The binder covered a patch of strands and loops on DVU_1374, a UPF0235 protein from Desulfovibrionaceae, where exposed backbone, proline rings and a tryptophan lay among lysines and arginines. The binder was a 67-residue helical minibinder. All structures and binding effects here were model predictions, and none was an experimental finding.

Target sequence: MADRPAYVEAMGDGRWALLVWVQPGAKKDGLAGVADGRLRVRLSAPAVDNKANRGLERYMASLLGVRPARVSVASGQTSRRKRVVIESDAEPDWASLYETMQERNL

Starting binder: PSEAELRERYFQEYLENNVMMYFNTYLEEKLGTSDPSPGQRKRVMIVVKAEMRQEFDQNYEDYADDD

The predicted pose of the binder on its target:
């Protein structure tokens, strides 16, 4: 079976989709687990003037070690339910996200 | 200001800055539309603010300063 998380879809052509659920306006960025096939993400950026979307893109890029220009919110721009696309020649190391969630528990 | 007054200020800031994202989520998931009638808008706003209050109260430490 594939080792890919349930919240990740391979799109082909070096593109990967993350299915996320956003908690905007938190005091710190963080990962809040997985539920209903979606990665739950706390964002310090408020849900105004596209700040949450840019914050999400930057946060996910930093966790996966890719350039921010390679990460974009592809749908759900005004919603908590978002689809984030990552452009990468090789499949990103999803273990980085899992490790981030584990560090929160310690 | 009292603890209750500070908590209410934090909630109002959270509400003002984020309510439209919660509103749009509700439209997409519950109504399946991006263009509700004026009556629907009013009812959805009431529901969403109640949901935001509940989420804020249950997770207060996510929204408040650490002071």
């Amino acid at each position: 079976m594939a080792d890919r998380p349930a919240y990740v879809e391979a799109m082909g052509d070096g593109r990967w989709a993350l299915l996320v659920w956003v908690q905007p306006g938190a005091k710190k960025d963080g990962l809040a687990g997985v539920a209903d096939g979606r990665l739950r993400v706390r964002l310090s950026a408020p849900a105004v003037d596209n700040k949450a979307n840019r914050g999400l893109e930057r946060y996910m890029a930093s966790l996966l070690g890719v350039r921010p220009a390679r990460v974009s919110v592809a749908s759900g721009q005004t919603s908590r339910r978002k689809r984030v696309v990552i452009e990468s020649d090789a499949e990103p190391d999803w273990a980085s996200l899992y490790e981030t969630m584990q560090e929160r528990n310690l | 200001p009292s603890e209750a007054e500070l908590r209410e200020r934090y909630f109002q800031e959270y509400l003002e800055n984020n309510v439209m994202m919660y509103f749009n989520t509700y439209l997409e998931e519950k109504l399946g539309t991006s263009d509700p009638s004026p009556g629907q808008r009013k009812r959805v706003m009431i529901v969403v603010k109640a949901e935001m209050r509940q989420e804020f109260d249950q997770n207060y430490e996510d929204y408040a300063d650490d002071d």

The first mutant changed Y to F at position 14, in the binder's first helix, where the tyrosine only grazed target P24. Swapped into the starting design, the substitution boosted predicted binding, and this mutant became the incumbent, the design to beat. The phenylalanine was just as peripheral, but binder N17 now rested against target P46. Losing the hydroxyl may have let the helix settle a little differently.

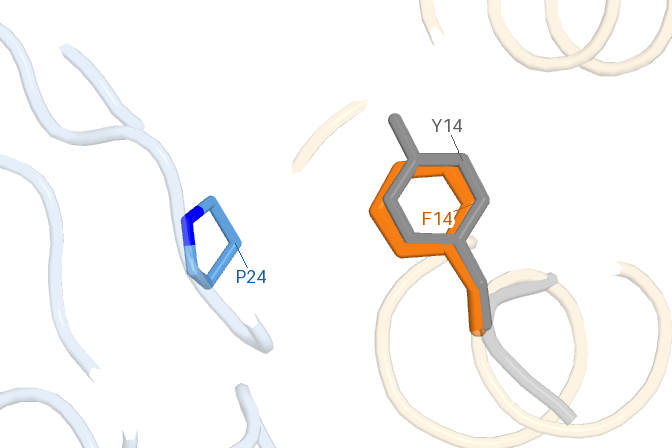
Y to F at position 14 near target P24, with the old side chain gray, the new one orange and target residues blue. The close-ups each come from a single predicted structure, whose polar contacts are dashed; the description keeps to bonds found in a majority of the models.

In the second helix came D to E at position 62, where the aspartate hydrogen-bonded to target Q23 and paired backbone to backbone with target K27. The modeled complex was looser than the incumbent's. Glutamate kept both bonds and added a salt bridge to target R42, but binder E61 lost its backbone bond to K27 and binder Y63 left target A26. The extra methylene probably cost the neighbors more than the bridge repaid.

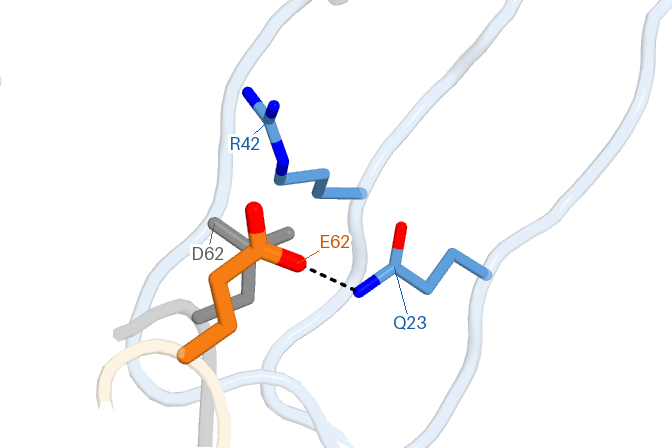
D to E at position 62, with target Q23 and R42.

The next mutant paired N to Q at position 17, which lay against target P46, with I to A at position 46, which had no lasting target contact. With both adopted, the binder was predicted to bind about as before. Glutamine still met the proline and alanine touched nothing on the target, so the interface had hardly changed.

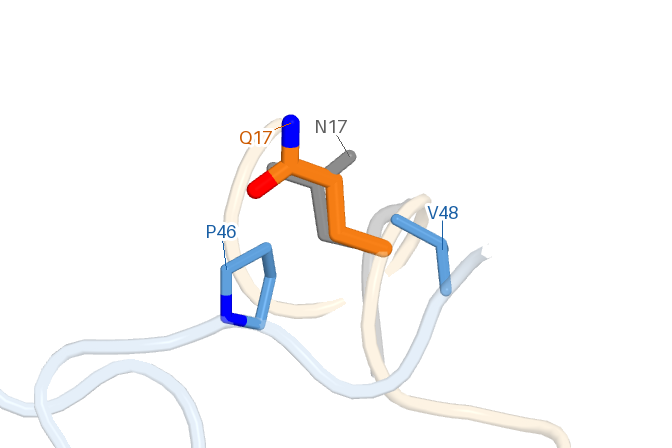
N to Q at position 17, with target P46 and V48.

Four substitutions then came together: M to F at position 21, Y to F at 22, D to M at 62 and Y to L at 63. The first two residues lay against target P24 and R80, among others, while the latter two hydrogen-bonded to target Q23. When this mutant was modeled, the complex was severely destabilized and had no reliable placement. Removing both partners of Q23 was a plausible cause, though the blame could not be divided.

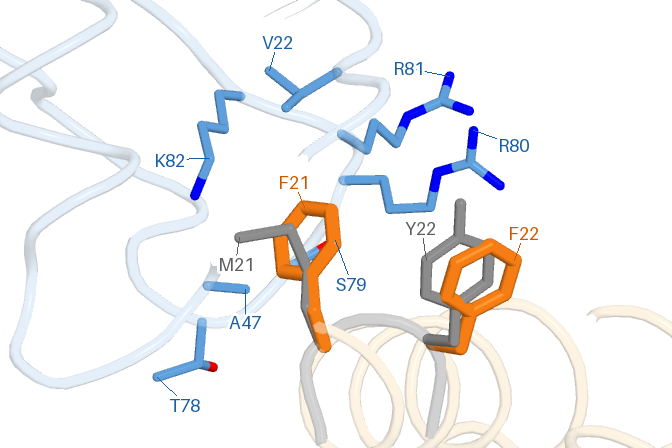
M to F at position 21 and Y to F at 22, overlaid on the incumbent's pose, with target residues including A47, S79 and R80.

N to Q at position 17, the contact with target P46, was next tried alone. The computed verdict was neutral for binding. Glutamine preserved the contact, suggesting that either amide could cover the proline ring.

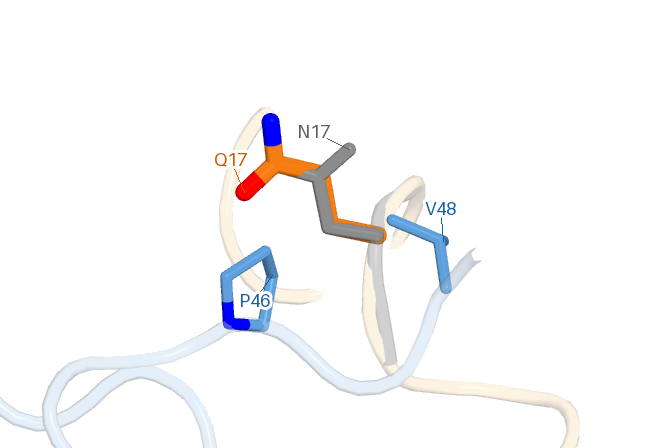
N to Q at position 17 alone, with target P46 and V48.

That substitution returned with R to Q at position 7, M to Q at 20 and T to I at 33. Apart from N17, only binder M20 reached the target, brushing T78. Swapped into the incumbent, the set left predicted binding essentially unaltered. The contacts stayed the same, as might be expected of positions at or beyond the rim.

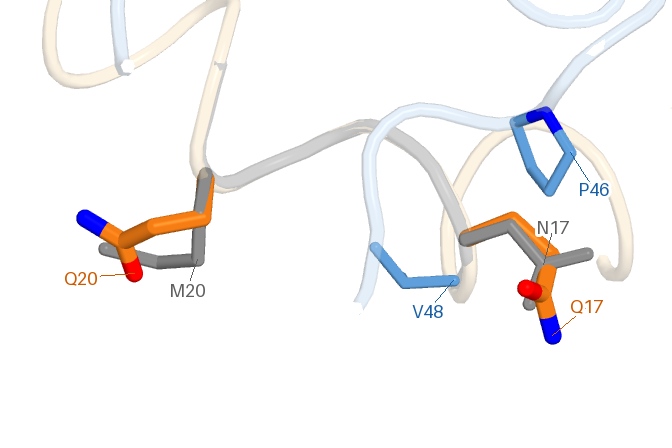
N to Q at position 17 and M to Q at 20, with target P46 and V48.

Then came T to V at position 25. This first-helix threonine nestled against target W21 and R80, hydrogen-bonding to target S79 and the R80 backbone. The mutant complex was predicted to be far looser, with no dependable docking arrangement. Valine is nearly the same shape but has a methyl in place of the hydroxyl, so the likely cost was leaving the target's polar groups covered and unpartnered.

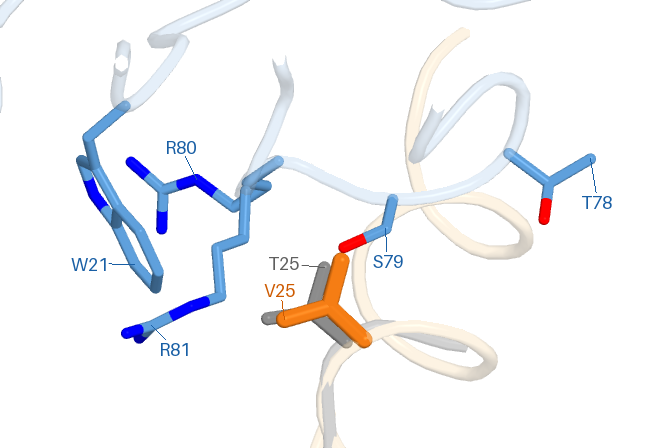
T to V at position 25, overlaid on the incumbent's pose, with target W21, S79 and R80.

Another mutant combined N to L at position 18 with E to D at 55. The asparagine touched target P24 and A47 and bonded to the A47 backbone, while the glutamate formed a salt bridge with target R80. Carrying both, the binder was expected to bind much more loosely and could not be placed with confidence. Leucine's side chain cannot hydrogen-bond and aspartate has a shorter reach, so either could have been responsible.

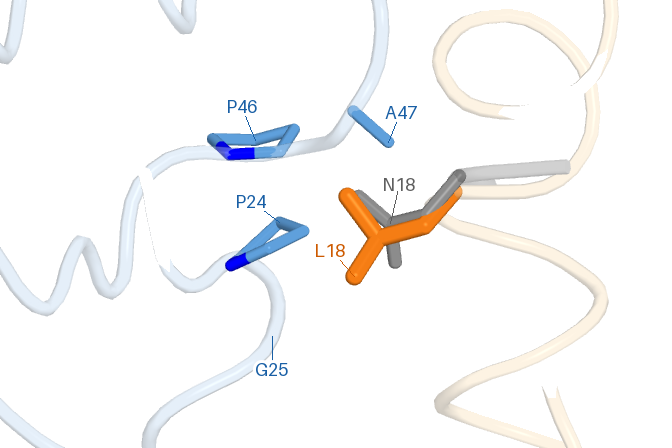
N to L at position 18, with target P24, P46 and A47.

The following set was N to M at position 17, Y to K at 22, Y to T at 63 and A to Y at 64. On the target, the asparagine met P46, the first tyrosine P24 and R80, the second Q23, G25 and A26, and the alanine grazed K27. In modeling, the complex was greatly destabilized and its geometry uncertain. Two aromatic contacts had been removed and a lysine introduced near target R80, any of which might have mattered.

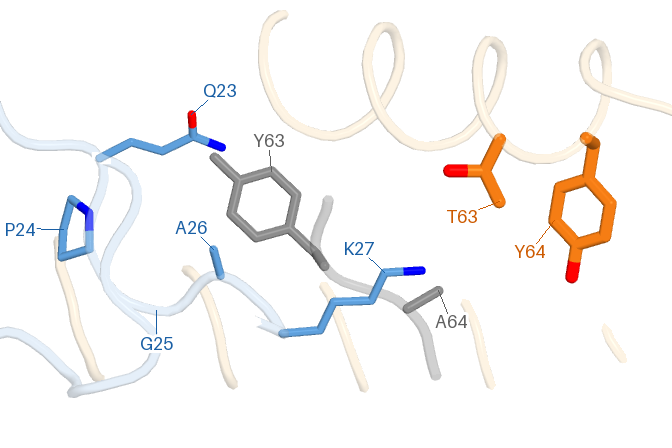
Y to T at position 63 and A to Y at 64, overlaid on the incumbent's pose, with target Q23 through K27.

Next were P to M at position 1, F to H at 14, N to Q at 17 and A to R at 64. The proline had no steady contact, and the others respectively skimmed target P24, lay on P46 and skimmed K27. The predicted verdict was stabilizing, and all four passed into the new incumbent. The contacts stayed much the same and did not explain the gain. Q17 had been neutral alone, and none of the others was isolated.

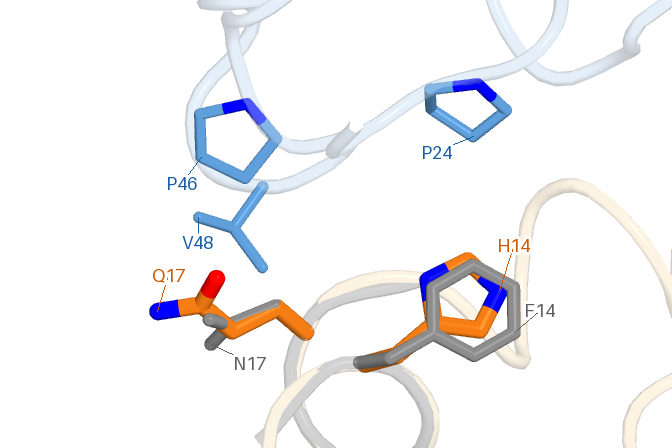
N to Q at position 17 and F to H at 14, with target P24, P46 and V48.

A further mutant changed N to F at position 18, N to F at 24, T to N at 25 and E to V at 55. The first three had hydrogen-bonded to the target backbone at A47, T78 and R80 respectively, and the glutamate had paired with R80's charge. Swapped in, these substitutions sharply impaired predicted binding, leaving no trustworthy pose. Three polar partners had become hydrophobic at once, which probably stranded the groups they had served.

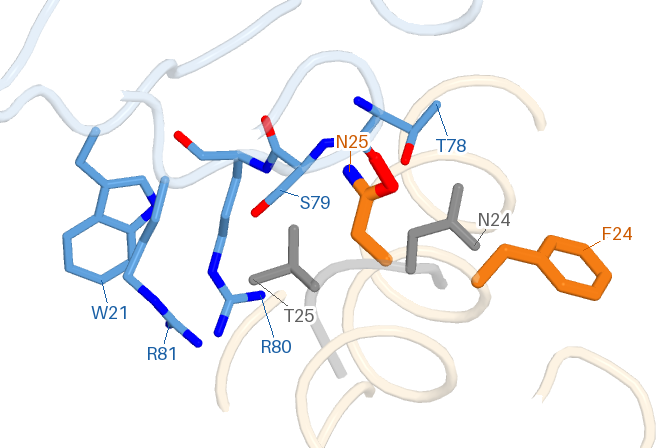
T to N at position 25 and N to F at 24, with target W21 and T78 through R81.

Then came N to A at position 18, E to A at 28, E to N at 29 and E to D at 61. On the target, these residues had respectively bonded to the A47 backbone, bonded to S79, bridged to R81 while touching W21, and made a backbone bond with K27. The modeled complex was much looser, and its arrangement unresolved. Losing an amide and two acids against so basic a surface could account for that, without singling out any one.

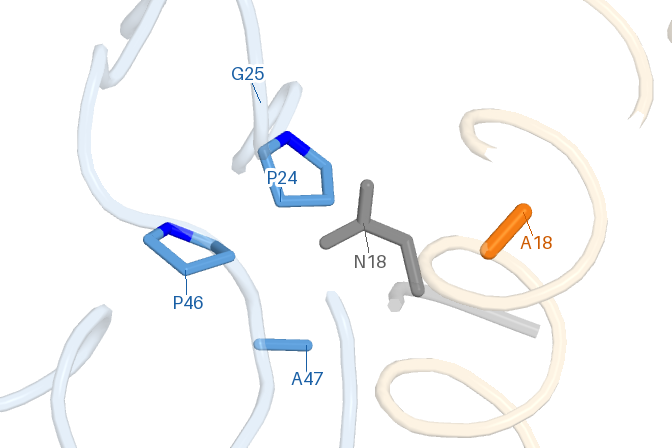
N to A at position 18, overlaid on the incumbent's pose, with target P24, P46 and A47.

Y to K at position 10, in the first helix, was paired with T to I at 33, in a loop; neither old residue had a persistent target contact. Once they were adopted, the binder was predicted to bind more tightly, and this became the incumbent. The new residues also stayed clear of the target, so any effect was presumably indirect. I33 had appeared in an earlier neutral set, but that did not establish K10 as the cause.

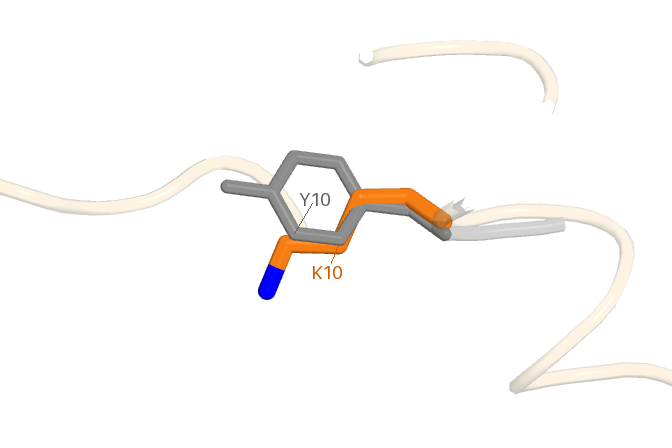
Y to K at position 10, with no target residue near enough to be drawn.

D to N at position 62 altered the aspartate that bonded to target Q23 and K27 and by now also leaned on R42. When it was modeled, the complex was destabilized. Asparagine retained the K27 backbone pairing and the R42 contact but lost the bond to Q23. Together with the glutamate result, this suggested that the site needed both a carboxylate and a short side chain.

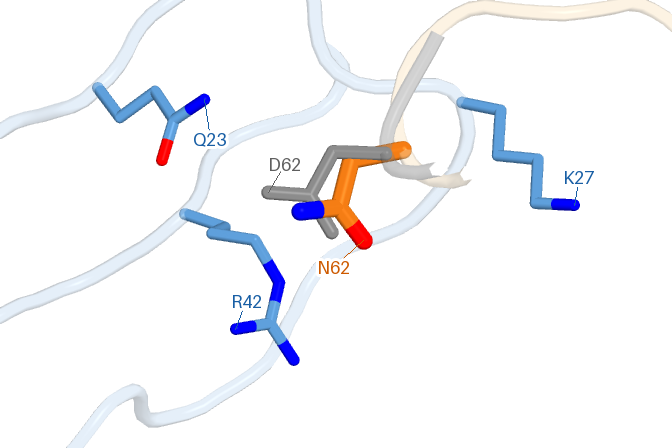
D to N at position 62, with target Q23, K27 and R42.

M to F at position 21 was then tried alone, replacing a methionine that lay against target P24, A47, S79 and R80. The computed verdict was destabilizing. The ring reached additional target residues, V22, A52, T78 and K82, and binder M20 and N24 gained contacts with T78. However, position 21 lost R80, and binder T25 lost its bond to S79. The rigid ring probably displaced interactions that flexible methionine had accommodated.

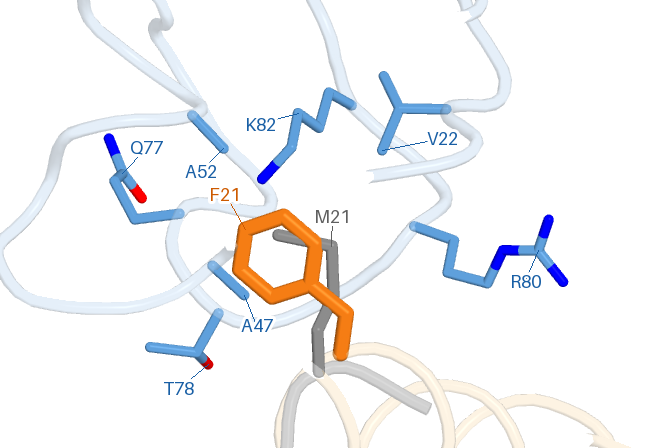
M to F at position 21, with target residues including V22, A52, R80 and K82.

Another set changed N to D at position 18, T to I at 25, E to T at 28 and E to Q at 55, residues that had bonded respectively to target A47, S79 and R80, S79, and R80. Swapped into the incumbent, it drastically impaired predicted binding, and no convincing pose emerged. Isoleucine lacked the hydroxyl, as valine had, but the other three substitutions could also have contributed.

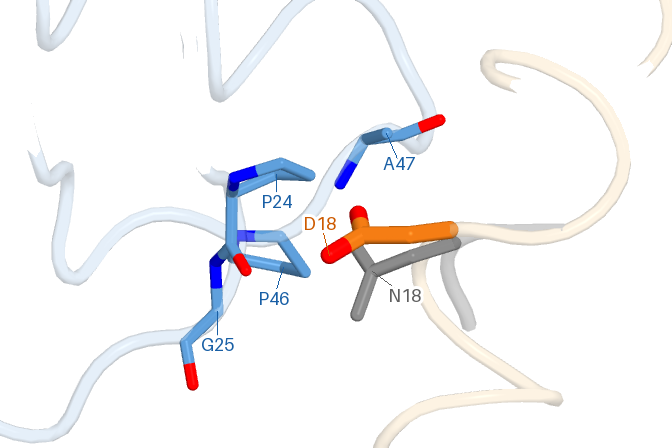
N to D at position 18, overlaid on the incumbent's pose, with target P24, P46 and A47.

The best design was therefore the incumbent carrying M1, K10, H14, Q17, I33 and R64. It was predicted to bind far better than the start, with a confidently modeled interface, although R64 sat near the like charge of target K27.

Final binder: MSEAELRERKFQEHLEQNVMMYFNTYLEEKLGISDPSPGQRKRVMIVVKAEMRQEFDQNYEDYRDDD

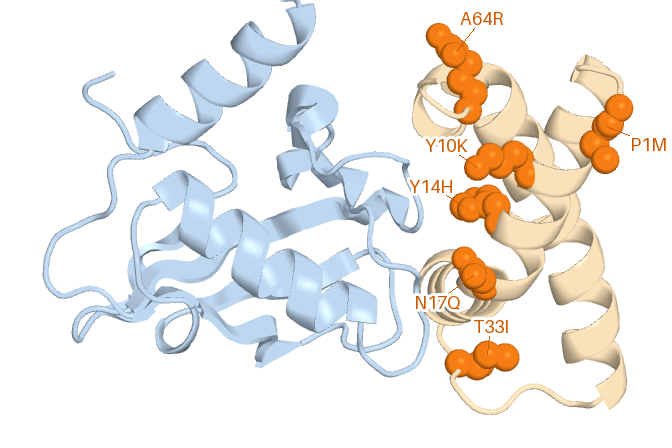
The final complex, with the target pale blue, the binder pale orange and side chains differing from the start as orange spheres.

Overall, the predictions favored preserving the central contacts, since every gain came from the rim or beyond. Single substitutions gave the clearest preferences: threonine at binder position 25 for target S79 and the R80 backbone, aspartate at 62 for target Q23, and methionine over phenylalanine at 21. Position 17 accepted either amide.

The other preferences rested on modeled contacts and combined mutants. These favored binder N18 and N24 against the target backbone at A47 and T78, and tyrosines at 22 and 63 along the target's Q23 to A26 stretch. They also favored acids, with binder E28 facing target S79, E29 facing R81, E55 facing R80, and E61 and D66 facing K27. The changes to avoid were trading central hydrogen-bonding groups for hydrophobic ones, removing several acids together, and enlarging a side chain to gain contacts at its neighbors' expense.